# Mutating a minibinder against maltose/galactoside acetyltransferase

The target, a maltose/galactoside acetyltransferase from Lactobacillales: MVTDQKQPRILQQALNGERIVANDPQLALISEMVSLNDKLLAEFNSANDRTTAKSLLNQITGKIVPVSSTIKAPFQTDFGRHIFVGENVFINRDCMFVDLGGIYIEDDVLIGPRVTLVSVNHVEDPKQRRDLLPKAVLIKSNAWIGAGATILPGVTVGKNAIVGAGSVVTKNVPDNAVVAGVPAKYIREIHID

The starting binder, 63 residues long: GESVSEEVRRIMIEEHLKIMAELLRMIADITGDSDDDRERREELKELFRVNYRSFMRRFMGLR

Structure prediction before any mutation:
């Protein structure tokens, strides 16, 4: 077997949506991985060669981003390793993924420039504010996220859904829905001709 | 015990090894000889070479 090494507990907690207390000693592991990820991101964002850029993206995510999928530089991530990208995905320039809590992007998704996906909240109680509340973001197949949109933690954007440019999505978007605004509201179902 | 830096290094090595192994499997899975098959195979081979060179540089002290 290549390895039976289990993922560190804190990373499992993050992907499972389990609260991470602010004084968790394993936060040092996340900080170290973020520091190394910052170096990889700098290299990715300055790469002049497609193969080098793809290799760096695989190192940032810790897995193969499918060759059929594109992430355009500049690209920013908080953690990097909790980004899961399917086939034939296109992510345009200047996107920011806060991914510690998990960002899952299914096949055929289109993401416009300057889109922010956020998978981590803080606790509302000011006495516990620094604790982390990871909540995965799921963008289902063939969804289209308009330029400058923000998707908040725990949101699922349904299959074929359209999120209007500049929207702030605070709640799940049904399959085949068009939503827009701040906060985003349902507008209509998509048109199929 | 293992320091944080040692644990992170081990994780990164394991990630690189898994990526390289998966690239080799993807190359082997392309069994056709169309122009598209040859282009895809060559693209994956080049990606493997870049990953291998990065691994050797970062973790094995080679330049």
């Amino acid at each position: 077997m290549v390895t039976d090494q289990k993922q560190p507990r804190i990373l499992q907690q993050a992907l499972n949506g389990e609260r991470i207390v602010a004084n968790d000693p394993q936060l040092a592991l996340i900080s170290e991985m973020v520091s190394l990820n910052d170096k990889l991101l700098a290299e990715f964002n300055s790469a002049n060669d497609r193969t080098t850029a793809k290799s760096l993206l695989n190192q940032i995510t810790g897995k193969i981003v499918p060759v059929s999928s594109t992430i355009k530089a500049p690209f920013q991530t908080d953690f990097g390793r909790h980004i899961f990208v399917g086939e034939n995905v296109f992510i345009n320039r200047d996107c920011m993924f806060v991914d510690l809590g998990g960002i899952y992007i299914e096949d055929d998704v289109l993401i416009g420039p300057r889109v922010t996906l956020v998978s981590v909240n803080h606790v509302e109680d000011p006495k516990q504010r620094r604790d982390l509340l990871p909540k995965a973001v799921l963008i289902k197949s063939n969804a289209w996220i308009g330029a400058g949109a923000t998707i908040l933690p725990g949101v699922t954007v349904g299959k074929n859904a359209i999120v209007g440019a500049g929207s702030v999505v605070t709640k799940n978007v049904p399959d085949n829905a068009v939503v827009a605004g701040v906060p985003a509201k349902y507008i209509r179902e998509i048109h199929i001709d | 015990g293992e320091s944080v830096s040692e644990e992170v290094r081990r994780i990164m090595i394991e990630e690189h090894l898994k990526i390289m192994a998966e690239l080799l499997r993807m190359i082997a899975d392309i069994t056709g000889d169309s122009d598209d098959d040859r282009e895809r195979r060559e693209e994956l081979k080049e990606l493997f070479r870049v990953n291998y060179r990065s691994f050797m540089r970062r973790f094995m002290g080679l330049r």

The site was largely helical. Binder helix 1 ran from a mostly nonpolar patch on the target (A28, L29, E32, M33, L36) to target loop residues G62, K63, I64 and R81. Helix 2 met target E43, T51, K54, S55 and Q59.

Each variant was built from the incumbent, the best design up to that point, and compared with it. All structures and outcomes were computed, and none was measured in an experiment.

## E15Y and L47Y

Binder E15 lay against target G62 and formed a salt bridge with R81, while binder L47 rested on target T51, K54 and S55. For binding to the target, the pair of tyrosines was predicted to be detrimental.

Y15 kept its neighbors but lost the salt bridge, and Y47 no longer reached target S55. Among other shifts, binder H16 lost its hydrogen bond to target Q59. The missing polar interactions may explain the decline, though neither mutation was tested alone. The starting design remained the incumbent.

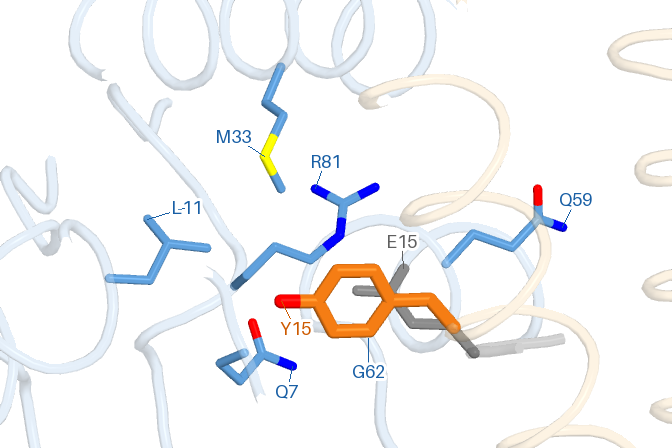
E15Y near target G62 and R81, with the old side chain in gray, the new one in orange and target residues in blue. Each close-up shows one of several predicted models, with close polar atoms joined by dashes; only those that persist from model to model count as bonds in the text.

## M12F

M12, on binder helix 1, touched target L36. Against the incumbent, M12F was equivalent in predicted binding.

The ring reached target M33 and R81 as well as L36, but the wider contact brought no clear gain, and the mutation was not kept.

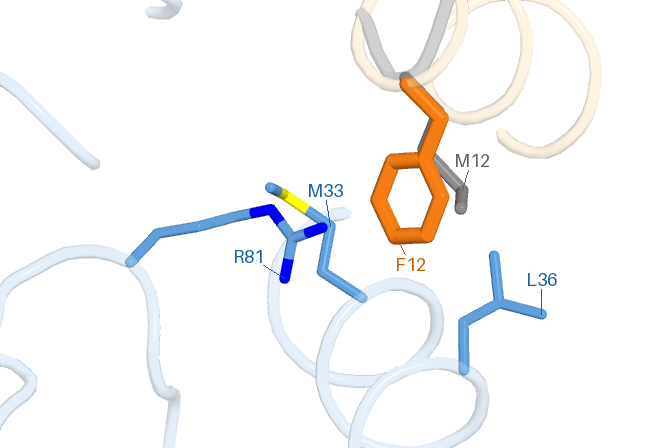
M12F with target M33, L36 and R81.

## S54D

S54, on binder helix 2, hydrogen-bonded to target Q59. Carrying S54D, the modelled complex appeared about as stable as the incumbent.

Aspartate can accept a hydrogen bond from a glutamine amide, and the link to Q59 survived, which probably explains the tie. Serine stayed.

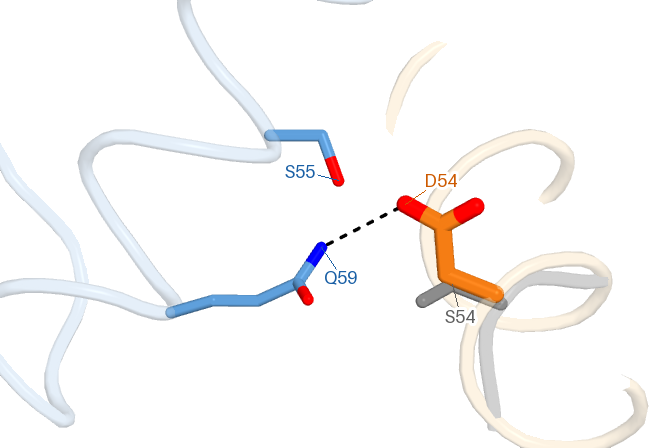
S54D beside target S55 and Q59.

## K18H

K18, on binder helix 1, had no lasting contact with the target. K18H was neutral for predicted binding.

The histidine hydrogen-bonded to the backbone of target M1, while binder I19 lost touch with target I64. Chain ends are often mobile, so a bond there may be worth little. The mutation was dropped.

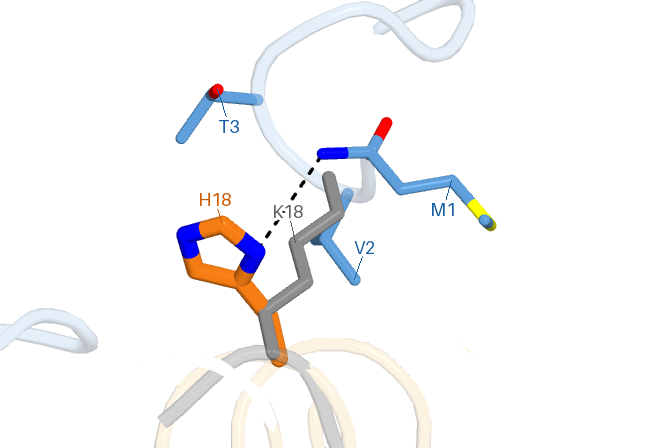
K18H with target M1, V2 and T3.

## R10E and E14L

Neither R10 nor E14, both on binder helix 1, engaged the target consistently. Per the model, R10E with E14L probably lowered affinity.

The new side chains did not engage it either, and the backbone of binder S5 gained a hydrogen bond to target E32. These contacts do not explain the loss. Both mutations were discarded.

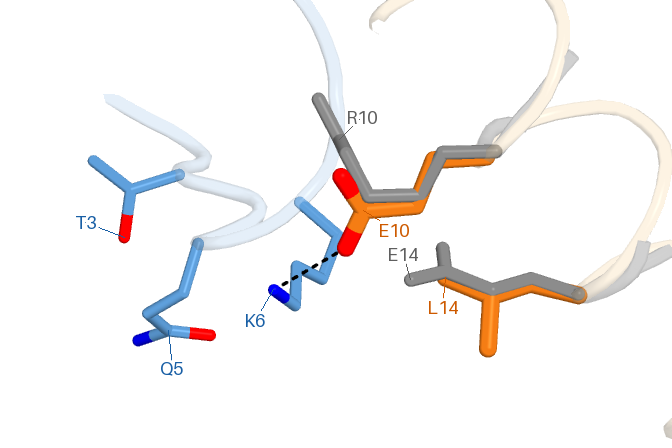
R10E and E14L with target T3, Q5 and K6.

## M26I

M26, on binder helix 1, only grazed target I64. For computed binding, M26I was neutral.

Isoleucine made the same marginal contact, suggesting that this position contributed little, and binder I19 slipped off target I64. The incumbent stood.

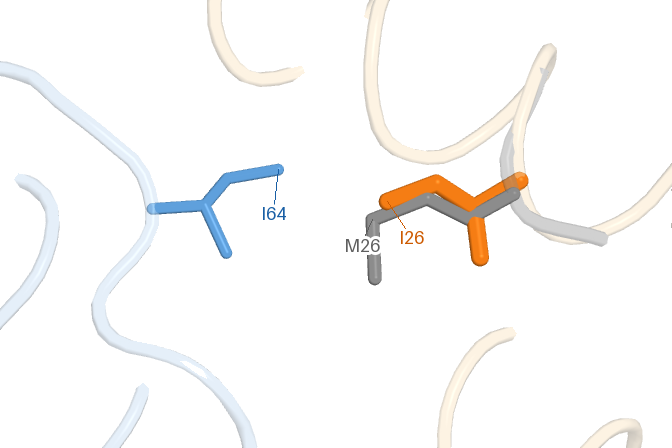
M26I next to target I64.

## E14Q and L62I

Binder E14, on helix 1, and L62, in a loop, both lacked a regular partner on the target. Compared with the incumbent, E14Q with L62I was predicted to bind about equally well.

Q14 settled against target Q5 while I62 stayed clear of the interface. That peripheral contact apparently added little, and neither mutation was retained.

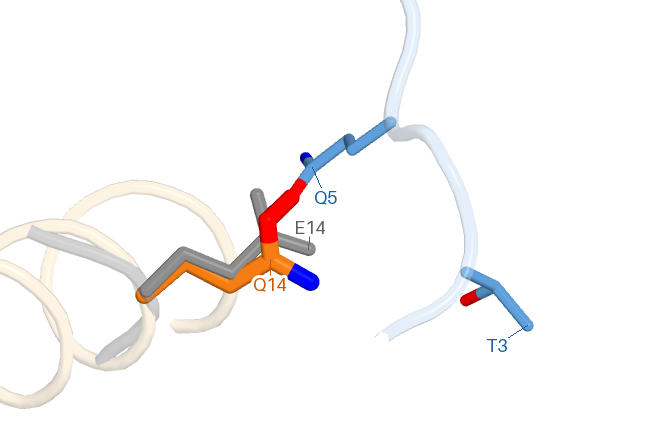
E14Q with target T3 and Q5.

## K45Q

K45 sat on binder helix 2, out of contact with the target. With K45Q, the predicted complex looked as stable as before.

Glutamine found no partner either, so removing the charge probably left the interface undisturbed. Lysine was kept.

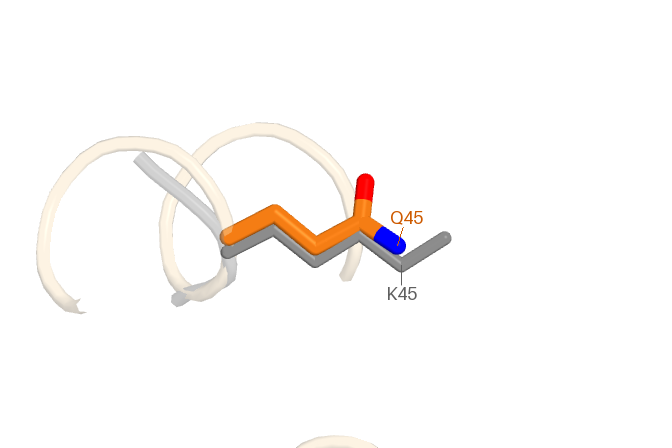
K45Q, with no target residue near enough to be drawn.

## V8Y and R58N

On binder helix 1, V8 nestled against target E32 and M33. On helix 2, R58 made a salt bridge to target E43 and a hydrogen bond to Q59. Together, V8Y and R58N were strongly unfavorable for predicted binding.

Y8 kept the valine's contacts and added target L29, but binder N58 no longer held the target at all. Asparagine lacks arginine's reach and charge, making that loss a plausible cause, although the bulky tyrosine could also have contributed. The pair was rejected.

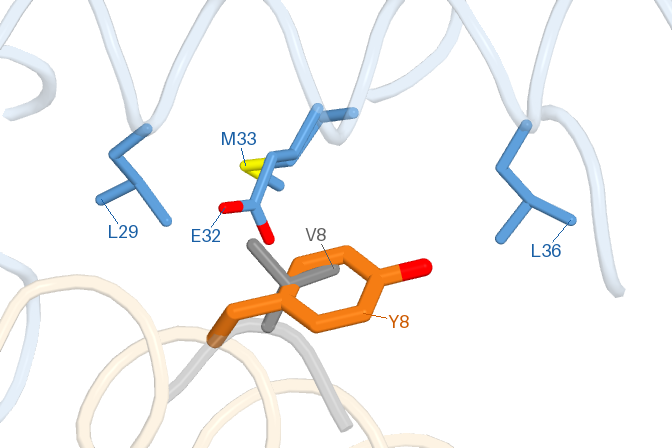
V8Y among target L29, E32, M33 and L36.

## K18E

K18E reversed the charge of a binder residue with no stable target contact. According to the model, it probably did not alter affinity.

Glutamate also stayed unpaired. Taken with K18H, this suggested a tolerant position, and the incumbent was unchanged.

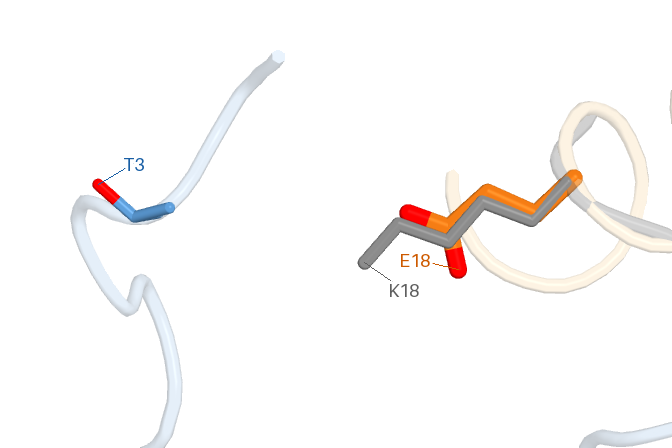
K18E near target T3.

## I19K and N51Y

Binder I19, on helix 1, fitted among target N58, G62, K63 and I64. Binder N51, on helix 2, hydrogen-bonded to target S55. For binding, I19K with N51Y was predicted to be severely detrimental.

The binder could not be placed reliably on the target, so no new contacts could be read. Lysine may have buried a charge, or tyrosine may have crowded target S55, or both. Neither mutation went forward.

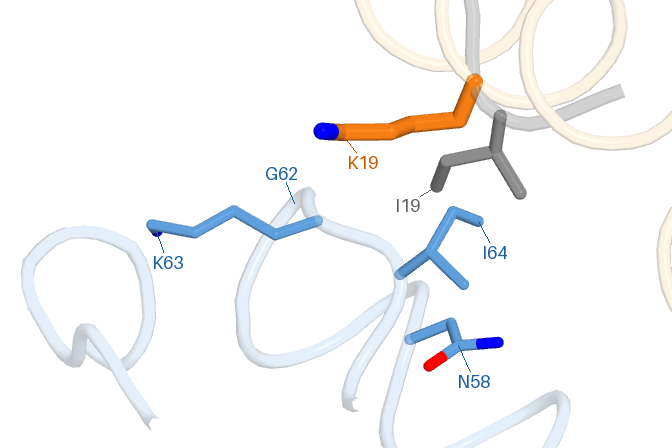
I19K with target N58, G62, K63 and I64.

## S5A

S5, early in binder helix 1, brushed target E32. Set against the incumbent, S5A was equivalent in modelled binding.

Alanine touched E32 just as lightly, and binder I19 lost its contact with target I64. The serine hydroxyl seemed dispensable, but the mutation was not adopted.

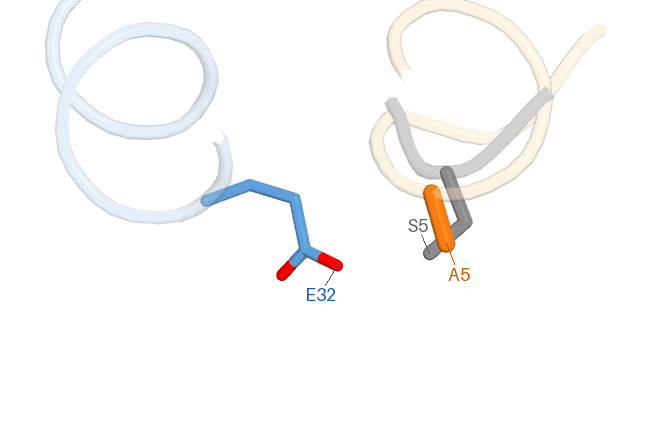
S5A beside target E32.

## N51T

This variant changed only binder N51, the hydrogen-bond partner of target S55. Carrying N51T, the modelled complex appeared more stable than the incumbent.

Threonine preserved the bond, while binder V50 lost contact with target S55. A shorter, branched side chain may make that bond with less rearrangement, though the contacts alone do not show why it helped. This variant became the incumbent.

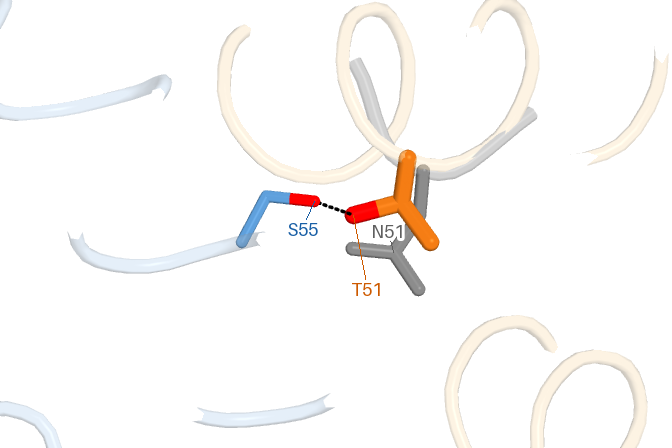
N51T with target S55.

## L47D

On binder helix 2, L47 covered target T51, K54 and S55. L47D was highly unfavorable for predicted binding.

Aspartate only skimmed target T51 and K54, forming no salt bridge with the lysine, and binder V50 regained target S55. Leucine probably suited the nonpolar parts of these polar side chains, where a short carboxylate would cover less and be costly to strip of water. Leucine stayed.

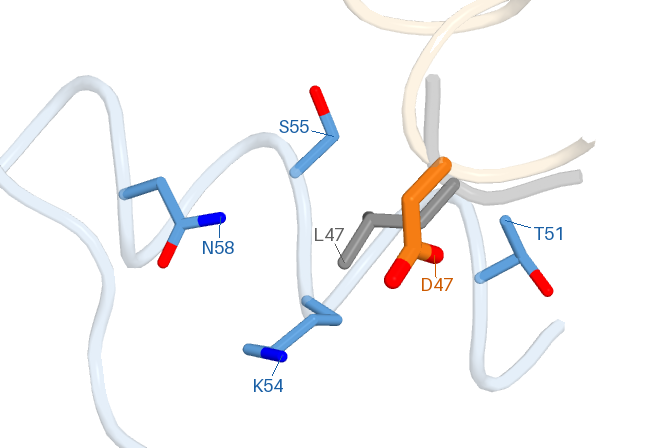
L47D with target T51, K54, S55 and N58.

## L17E

L17, on binder helix 1, made no persistent target contact. Per the model, L17E probably left affinity unchanged.

E17 also remained outside the interface. Binder I11 and R58 picked up target M33 and L40, respectively, while binder H16 let go of target Q59 and binder E46 of target T51. These shifts may have offset one another. The mutation was not carried forward.

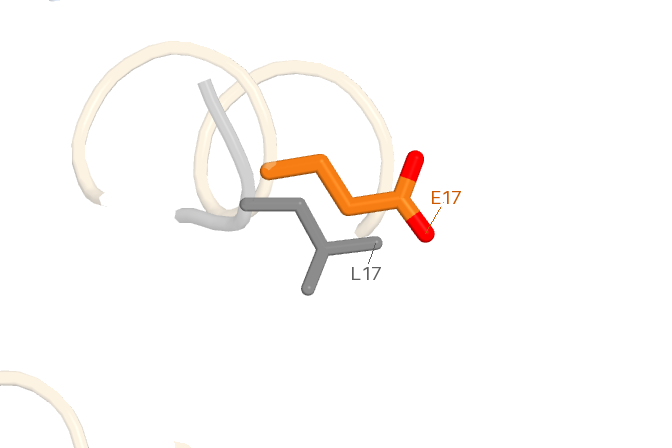
L17E, with no target residue close enough to show.

## M12F and H16M

On binder helix 1, M12 touched target L36, while H16 lay against target Q59 and hydrogen-bonded to it. For binding to the target, M12F with H16M was predicted to be beneficial.

F12 now contacted target L36, L40 and Q59, and M16 stayed against Q59 without the hydrogen bond. M12F alone had been neutral in the starting design, so the flexible methionine may have let the ring settle differently. However, H16M was never tested alone and N51T was now present, so neither new mutation can take sole credit. Both were kept.

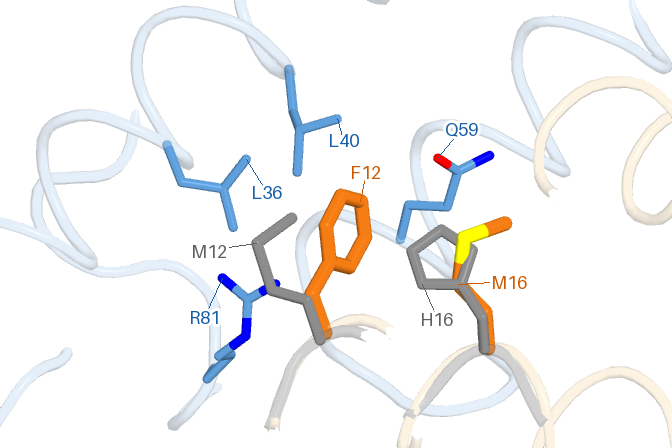
M12F and H16M with target L36, L40, Q59 and R81.

## The final design

The best design carried M12F, H16M and N51T: GESVSEEVRRIFIEEMLKIMAELLRMIADITGDSDDDRERREELKELFRVTYRSFMRRFMGLR

It was predicted to bind far better than the starting design, and its interface was modelled with confidence. That interface also included a salt bridge from binder E43 to target R50.

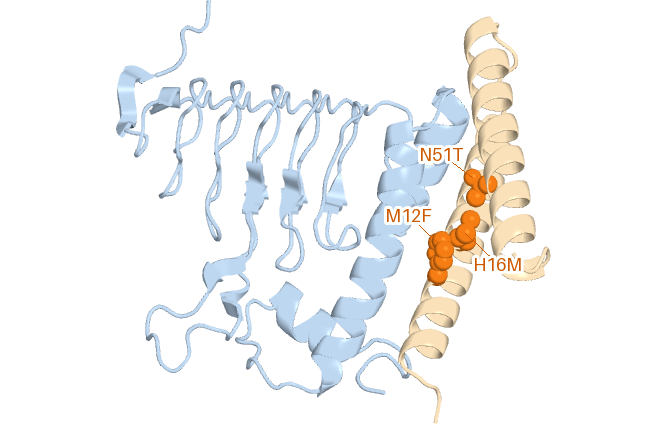
The final complex, with the target in pale blue, the binder in pale orange and side chains that differ from the start as orange spheres.

## What this target wants from a binder

On binder helix 1, the predictions favored a largely nonpolar face. V4 and V8 covered the target around L29 and M33, F12 paired with M16 covered target L36, L40 and Q59, and I19 met the target loop around G62. Binder E15 supplied a negative charge for target R81.

On helix 2, they favored a hydrophobic leucine at binder position 47 and a small hydrogen-bonding threonine at 51. Either serine or aspartate at 54 could bond to target Q59, and the long, positive R58 reached target E43.

The clearest thing to avoid was aspartate at binder position 47. Predicted binding also fell sharply with V8Y plus R58N and with I19K plus N51Y, and less steeply with E15Y plus L47Y and with R10E plus E14L. Those pairs did not isolate a cause, but they argued for caution in removing salt bridges or putting charge into packed positions. Single mutations at peripheral binder positions 5, 17, 18, 26 and 45 made little predicted difference.